A phenylalanine sits in a loop near the start of the target chain, surrounded by binder side chains. The target is integrin alpha-X, and the binder is a nanobody. Structures and binding outcomes alike come from computer prediction, not from laboratory measurement.

Target sequence: MKKINFFPRTKSEAMEIANEYIASKDGLAYDMDMSVDEAKANAKIVCKNLTLTVTCDGESPLKLYYKYED

Starting nanobody: QVQLVESGGGLVQAGGSLRLACIASGRTSGINEVAWFRQAPGKEREFVAAIEWSGGNTYYGESVKGRFTISRDNAKNTVYLQMNRLKPEDTAVYFCAAEKYDEDSGNPYDATVFWGQGTQVTVSS

Structure prediction before any mutation:
Amino acid sequence: MKKINFFPRTKSEAMEIANEYIASKDGLAYDMDMSVDEAKANAKIVCKNLTLTVTCDGESPLKLYYKYED
Amino acid sequence: QVQLVESGGGLVQAGGSLRLACIASGRTSGINEVAWFRQAPGKEREFVAAIEWSGGNTYYGESVKGRFTISRDNAKNTVYLQMNRLKPEDTAVYFCAAEKYDEDSGNPYDATVFWGQGTQVTVSS
């Protein structure tokens, strides 16, 4: 099973992980108890302070802590 | 669950050294990576160093490369940050964080990052 990296090296790597999380039936949709289409429509990605946060409907189910800006 | 406690912070003159420790206790199985970050007042958090549990790969922020060394004591659940040739701009609260997977979960997104409380490092000129 593929495990995601919560300490990605770069912001770009964090973005790739976040996009996969948003698109996966086992990711955002699962955590928010909604369909994948609903998850994709409501997800937002916020990057600040070397932290990528995926938000959806006022919740923040995923945070990644990247090492480098790029 | 897992708990992280930082120690070793303090006041030191420029050019000096300090050794920080990140001590993991409780449910420590499943730790995959430990990282140090720092934050000075009014500034964004900065990546300092990280060590992977498997393979022992290490990573350093550009501002500390060559001066700081991250290491792990395999006999203890402890990660060290050796800080040499300290500068006033190294002054910050230093936090360790551990990425820990739930070994029983089948969901690849079912992991958590745990944070320590932070330890103050002050470098005077």

Numbering runs sequentially along each chain, without antibody conventions. That phenylalanine is the target's Phe7, and it touches the binder's Glu33 and Ala35 in CDR1 and Ala97, Glu99 and Val113 in CDR3. Each trial modifies the best design so far and is compared with it. Replacements are always in the binder and carry forward only where stated.

Suppose the first trial changes Ala111 to Tyr and Val113 to Ile, both in CDR3. What happens to binding?

Result: Predicted binding decreases. Ile113 meets the same target rings as valine: Phe6, Phe7 and Tyr65. Tyr111 keeps alanine's contact with Phe6 and also reaches the target's Lys3. Elsewhere, however, binder Arg45 loses its hydrogen bond to target Thr51, and binder Pro108 leaves target Met1. The added bulk may shift the fit.

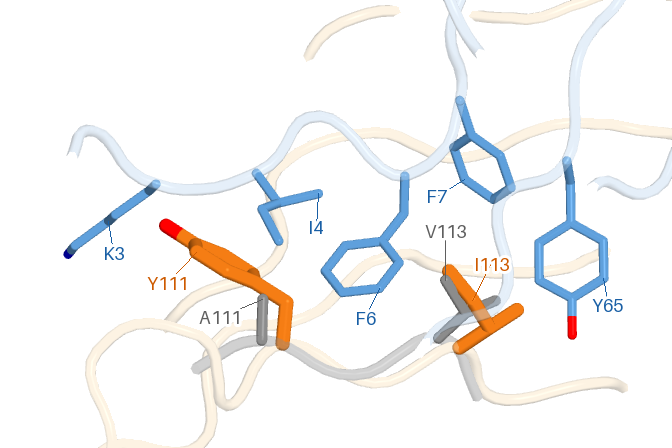
Val113 to Ile and Ala111 to Tyr near target Phe6, Phe7 and Tyr65, with old side chains gray, new ones orange and target residues blue. Dashes in these pictures mark polar contacts in a single prediction; the text goes by what most predictions agree on, which may be fewer bonds.

Could Glu99 to Leu, Tyr101 to Phe and Asn107 to Pro, all in CDR3, boost affinity?

Result: No, predicted binding falls sharply, and no reliable complex emerges. Glu99 and Tyr101 originally hydrogen-bond to the target backbone at Phe6 and Ile4, respectively, which leucine and phenylalanine side chains cannot do. Asn107 only grazes target Asp26 and Tyr30, but proline could constrain the loop. Any of these might contribute.

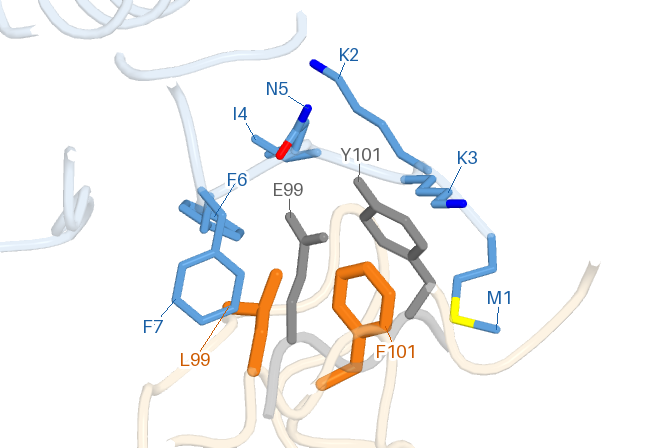
Glu99 to Leu and Tyr101 to Phe beside target Ile4, Phe6 and Phe7.

Ala98 to Gly with Tyr101 to Ile would impair recognition of the target. True?

Result: True, modelled recognition is impaired. Ile101 still rests against target Lys3 but lacks tyrosine's hydrogen bond to Ile4. Gly98 gives up alanine's faint touch on Phe7 and may loosen the base of CDR3.

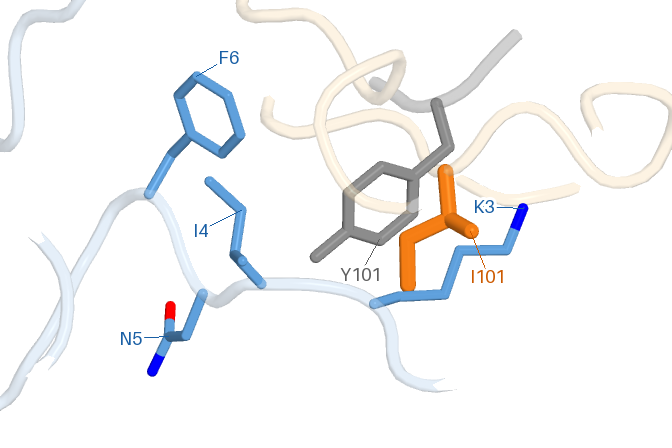
Tyr101 to Ile beside target Lys3 and Ile4.

Is the variant with Glu33 to Thr, Glu99 to Val and Tyr101 to Asp a stronger binder?

Result: No, it is predicted to be far weaker, with no dependable placement on the target. Binder Glu33 normally lies against Phe7 and forms a salt bridge with the target's Lys67. Neutral threonine cannot supply that charge pair, valine removes the polar tip at 99, and aspartate removes the ring beside Lys3.

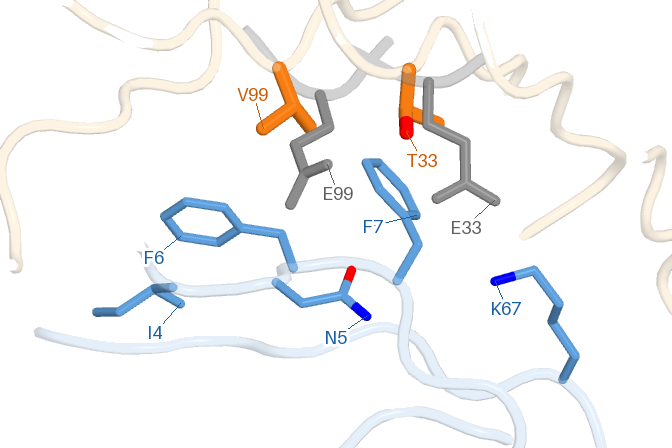
Glu99 to Val and Glu33 to Thr near target Phe6, Phe7 and Lys67.

Is binding lower or higher after Glu33 to Val and Val113 to Met?

Result: Much lower in the prediction, which finds no convincing pose. Valine leaves target Lys67 without its acidic partner, while a long, flexible methionine takes the place of a compact side chain among Phe6, Phe7 and Tyr65. Either could be costly.

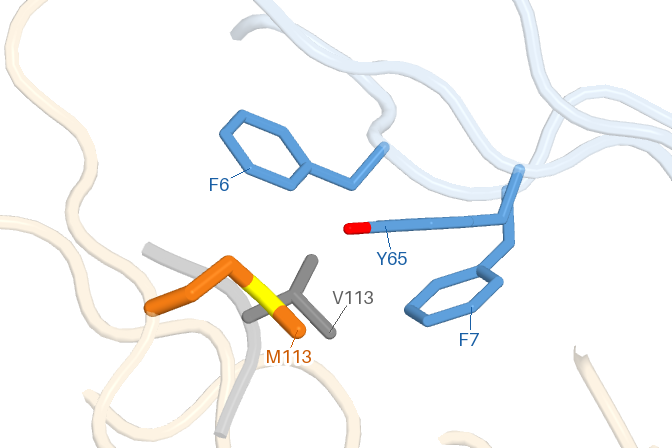
Val113 to Met beside target Phe6, Phe7 and Tyr65.

The next trial introduces Tyr101 to Phe and Gly106 to Pro in CDR3. What happens to binding?

Result: Computed binding stays about the same, so the starting design is retained. Phe101 keeps the contact with target Lys3 but drops the hydrogen bond to Ile4. Pro106 brushes target Met1 and Lys3, where glycine has no lasting contact. The tyrosine hydroxyl seems dispensable, unless proline compensates for it.

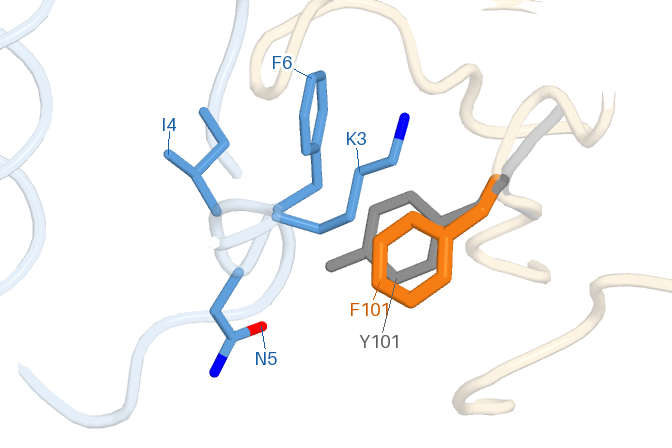
Tyr101 to Phe beside target Lys3 and Ile4.

Could Glu99 to Arg, Tyr101 to Phe and Ala111 to Ser boost affinity?

Result: No, they likely reduce it. Arg99 still lies against Phe6 and Phe7, but its hydrogen bond goes to the target backbone at Ile4 instead of Phe6. Phe101 again keeps only Lys3, and Ser111 touches Phe6 as alanine does. Since Phe101 is tolerated in the previous trial, suspicion falls on the charge reversal at 99 or the polar serine beside a ring.

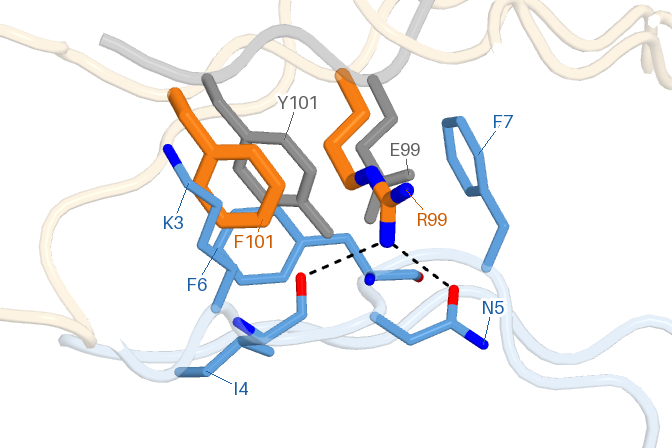
Glu99 to Arg and Tyr101 to Phe along target Lys3 through Phe7.

Ala35 to Val, Asn107 to Ser and Tyr109 to Leu would impair recognition. True?

Result: Not true; predicted recognition improves, and all three carry forward. Val35 offers target Phe7 more nonpolar surface than alanine. In CDR3, Leu109 keeps tyrosine's contacts with target Ile4 and Tyr21 while shedding Ser24, Asp26 and Gly27, and Ser107 has no persistent partner. The binder's framework residue Phe37 now reaches target Tyr65. A snugger hydrophobic fit may explain the gain, though no replacement is tested alone.

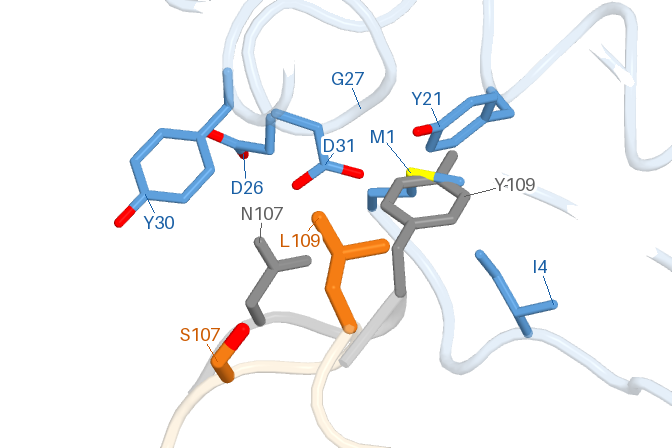
Tyr109 to Leu and Asn107 to Ser near target Ile4, Tyr21, Asp26 and Tyr30.

Is the variant with Glu33 to Tyr and Ala97 to Ser a stronger binder?

Result: No, it is expected to be much weaker, and its position on the target is uncertain. Both original residues touch Phe7. Tyrosine brings bulk and cannot form the salt bridge to Lys67, while serine puts a hydroxyl where a methyl group meets the ring.

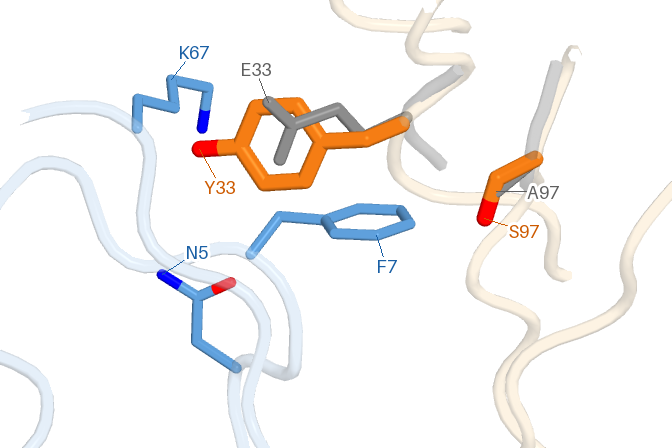
Glu33 to Tyr and Ala97 to Ser, overlaid on the earlier design's pose, near target Phe7 and Lys67.

Is binding lower or higher after Ala111 to Asn and Val113 to Leu?

Result: Far lower by prediction, with no trustworthy complex. Alanine and valine both sit against target Phe6, and valine also meets Phe7 and Tyr65. Asparagine is larger and polar, and leucine extends farther than valine, so crowding is plausible.

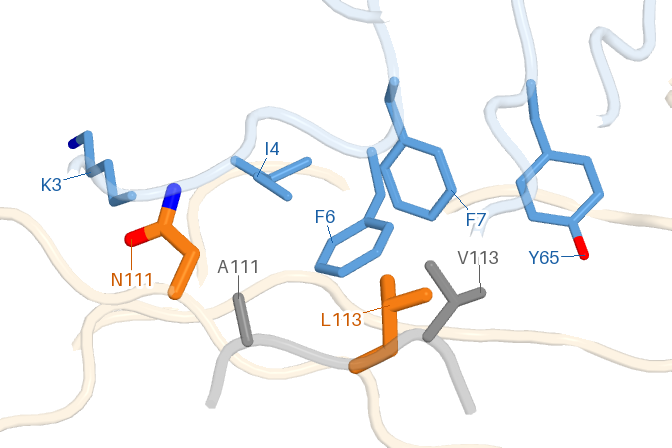
Val113 to Leu and Ala111 to Asn near target Phe6, Phe7 and Tyr65.

Suppose a trial changes Ala50 to Gln in CDR2 and Glu99 to Gln. What happens to binding?

Result: Modelled binding decreases. Gln99 preserves glutamate's contacts, and Gln50 hydrogen-bonds to target Lys67, which alanine merely touches. Yet Glu33 loses its salt bridge to that lysine, perhaps through competition. Binder Phe37 and Tyr59 also part from target Tyr65 and Arg9, and binder Glu44 nears the like-charged target Glu69. New contacts between binder Arg45 and target Leu50 apparently do not compensate.

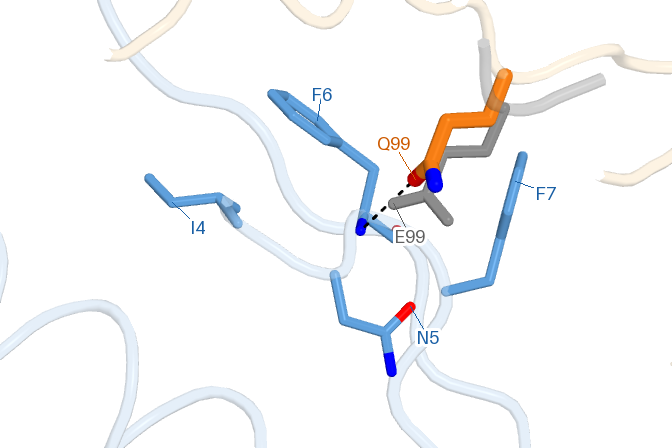
Glu99 to Gln beside target Phe6 and Phe7.

Could Ala98 to Phe, Glu99 to His and Pro108 to Glu boost affinity?

Result: No, they likely reduce it greatly. His99 stays against Phe6 and Phe7 but loses the hydrogen bond to the target backbone. Phe98, like alanine, only skims Phe7. Glu108 trades proline's contact with target Met1 for Lys3 and Ile4, including a hydrogen bond. Binder Tyr59 leaves target Arg9, while binder Arg45 rests against target Asn49. These shifts do not readily explain so large a drop.

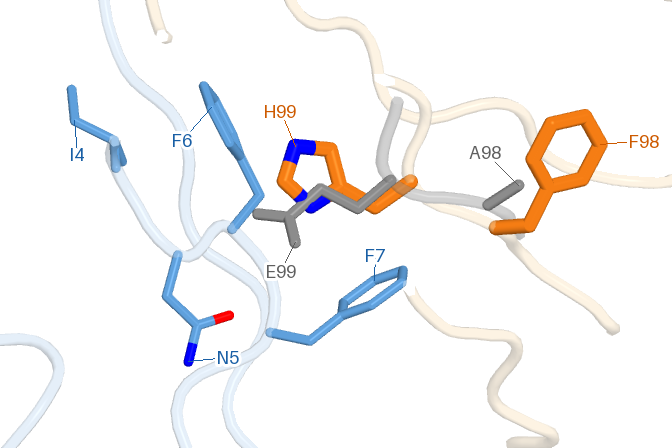
Glu99 to His and Ala98 to Phe near target Phe6 and Phe7.

Tyr101 to Thr with Asp110 to Gly would impair recognition. True?

Result: Not true; computed recognition improves, and both replacements are kept. Thr101 hydrogen-bonds to target Lys3, which tyrosine by now only leans against. Neither aspartate nor glycine at 110 holds a steady contact, but glycine may let CDR3 settle differently. Binder Pro108 moves from target Met1 to Asp26 and Tyr30, and binder Leu109 gains Phe6.

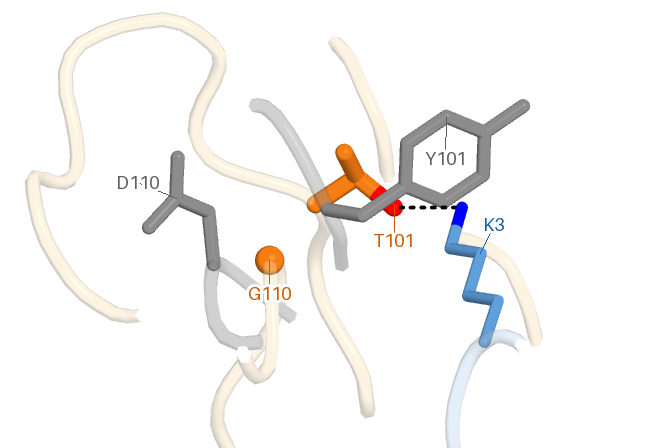
Tyr101 to Thr and Asp110 to Gly, with target Lys3.

Is the variant with Ala98 to Leu, Pro108 to Asn and Leu109 to Lys a stronger binder?

Result: Yes, it is predicted to be stronger and becomes the best design so far. Lys109 retains leucine's contacts with target Ile4, Phe6, Tyr21 and Leu62. It adds a salt bridge to target Asp31, a hydrogen bond to the backbone of target Pro61, and a backbone-to-backbone bond with Ile4. Lysine seems suited to this spot, with a nonpolar stem for the hydrophobic patch and a charged tip for its rim. Asn108 keeps Tyr30, releases Asp31 and hydrogen-bonds to the Asp26 backbone, so it may share the credit. Leu98 still just grazes Phe7.

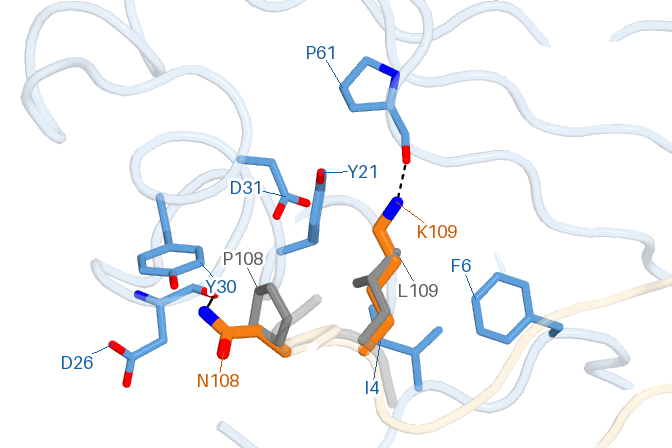
Leu109 to Lys and Pro108 to Asn among target Ile4, Tyr21, Asp26, Tyr30, Asp31 and Pro61.

Is binding lower or higher after Val35 to Ile, Ala50 to Thr and Val113 to Phe?

Result: Predicted binding is much lower. Each larger residue keeps its target partners: Phe7 for Ile35, Lys67 for Thr50, and Phe6, Phe7 and Tyr65 for Phe113. However, binder Glu33 loses touch with Phe7, and binder Phe37 swaps target Leu50 for Phe7. This suggests that the space around the ring is overfilled.

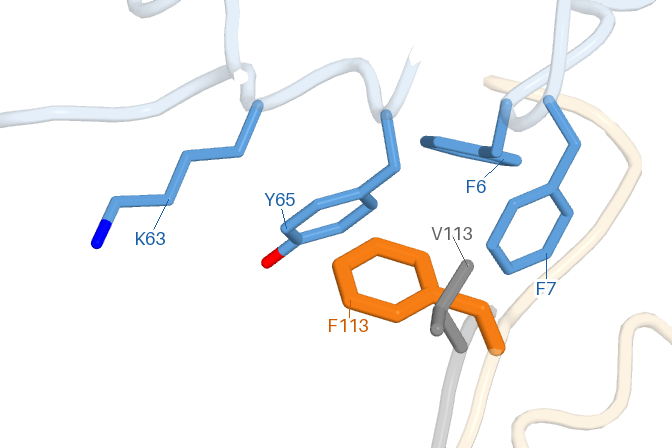
Val113 to Phe beside target Phe6, Phe7 and Tyr65.

Now a trial introduces Glu33 to Arg, Ala97 to Arg and Lys109 to Arg. What happens to binding?

Result: Expected binding drops steeply, with no credible pose. Arg33 would repel target Lys67, and Arg97 would put a long, charged side chain where alanine meets Phe7. Arg109 preserves the charge that pairs with Asp31, but its own effect cannot be separated.

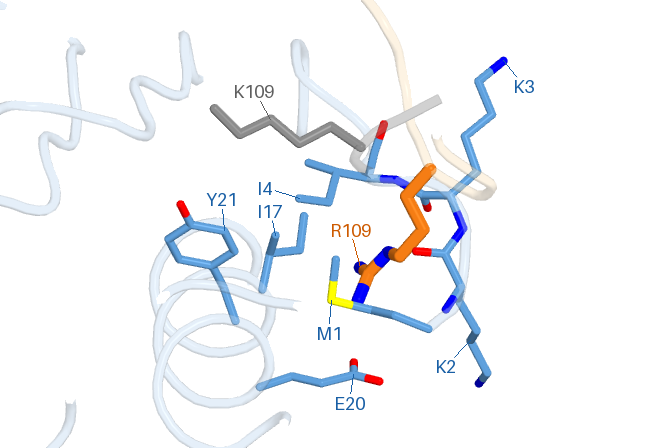
Lys109 to Arg, overlaid on the earlier design's pose, near target Ile4, Ile17, Glu20 and Tyr21.

The best design overall comes from the fourteenth trial. It differs from the start by Val35, Leu98, Thr101, Ser107, Asn108, Lys109 and Gly110, and it is predicted to bind far better, with a confidently modelled interface.

Final nanobody: QVQLVESGGGLVQAGGSLRLACIASGRTSGINEVVWFRQAPGKEREFVAAIEWSGGNTYYGESVKGRFTISRDNAKNTVYLQMNRLKPEDTAVYFCALEKTDEDSGSNKGATVFWGQGTQVTVSS

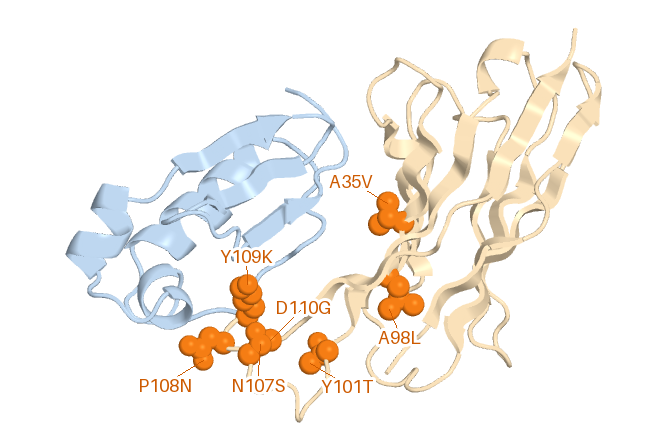
The whole final complex, with the target pale blue, the binder pale orange and side chains that differ from the start as orange spheres.

Against this target, the predictions favor compact, nonpolar side chains around Phe6, Phe7 and Tyr65: the binder's Val35, Ala97, Ala111 and Val113. They favor glutamate at 33, paired with target Lys67, and at 99, lying against both phenylalanines. Every variant replacing either glutamate fares worse, though always with other changes present. Framework residues extend the interface, with binder Phe37 and Trp115 on Tyr65, Phe47 and Tyr60 at Tyr68, and Arg45 bonding to Asn49 and Thr51.

The middle of CDR3 offers the most room for predicted gains. Favored here are a small polar residue at 101 for target Lys3, asparagine at 108 for the Asp26 backbone, glycine at 110, and a lysine at 109 that crosses the hydrophobic patch to reach Asp31. The predictions discourage enlarging 111 or 113, adding polarity at 97, and gaining a hydrogen bond to Lys67 at the expense of its salt bridge.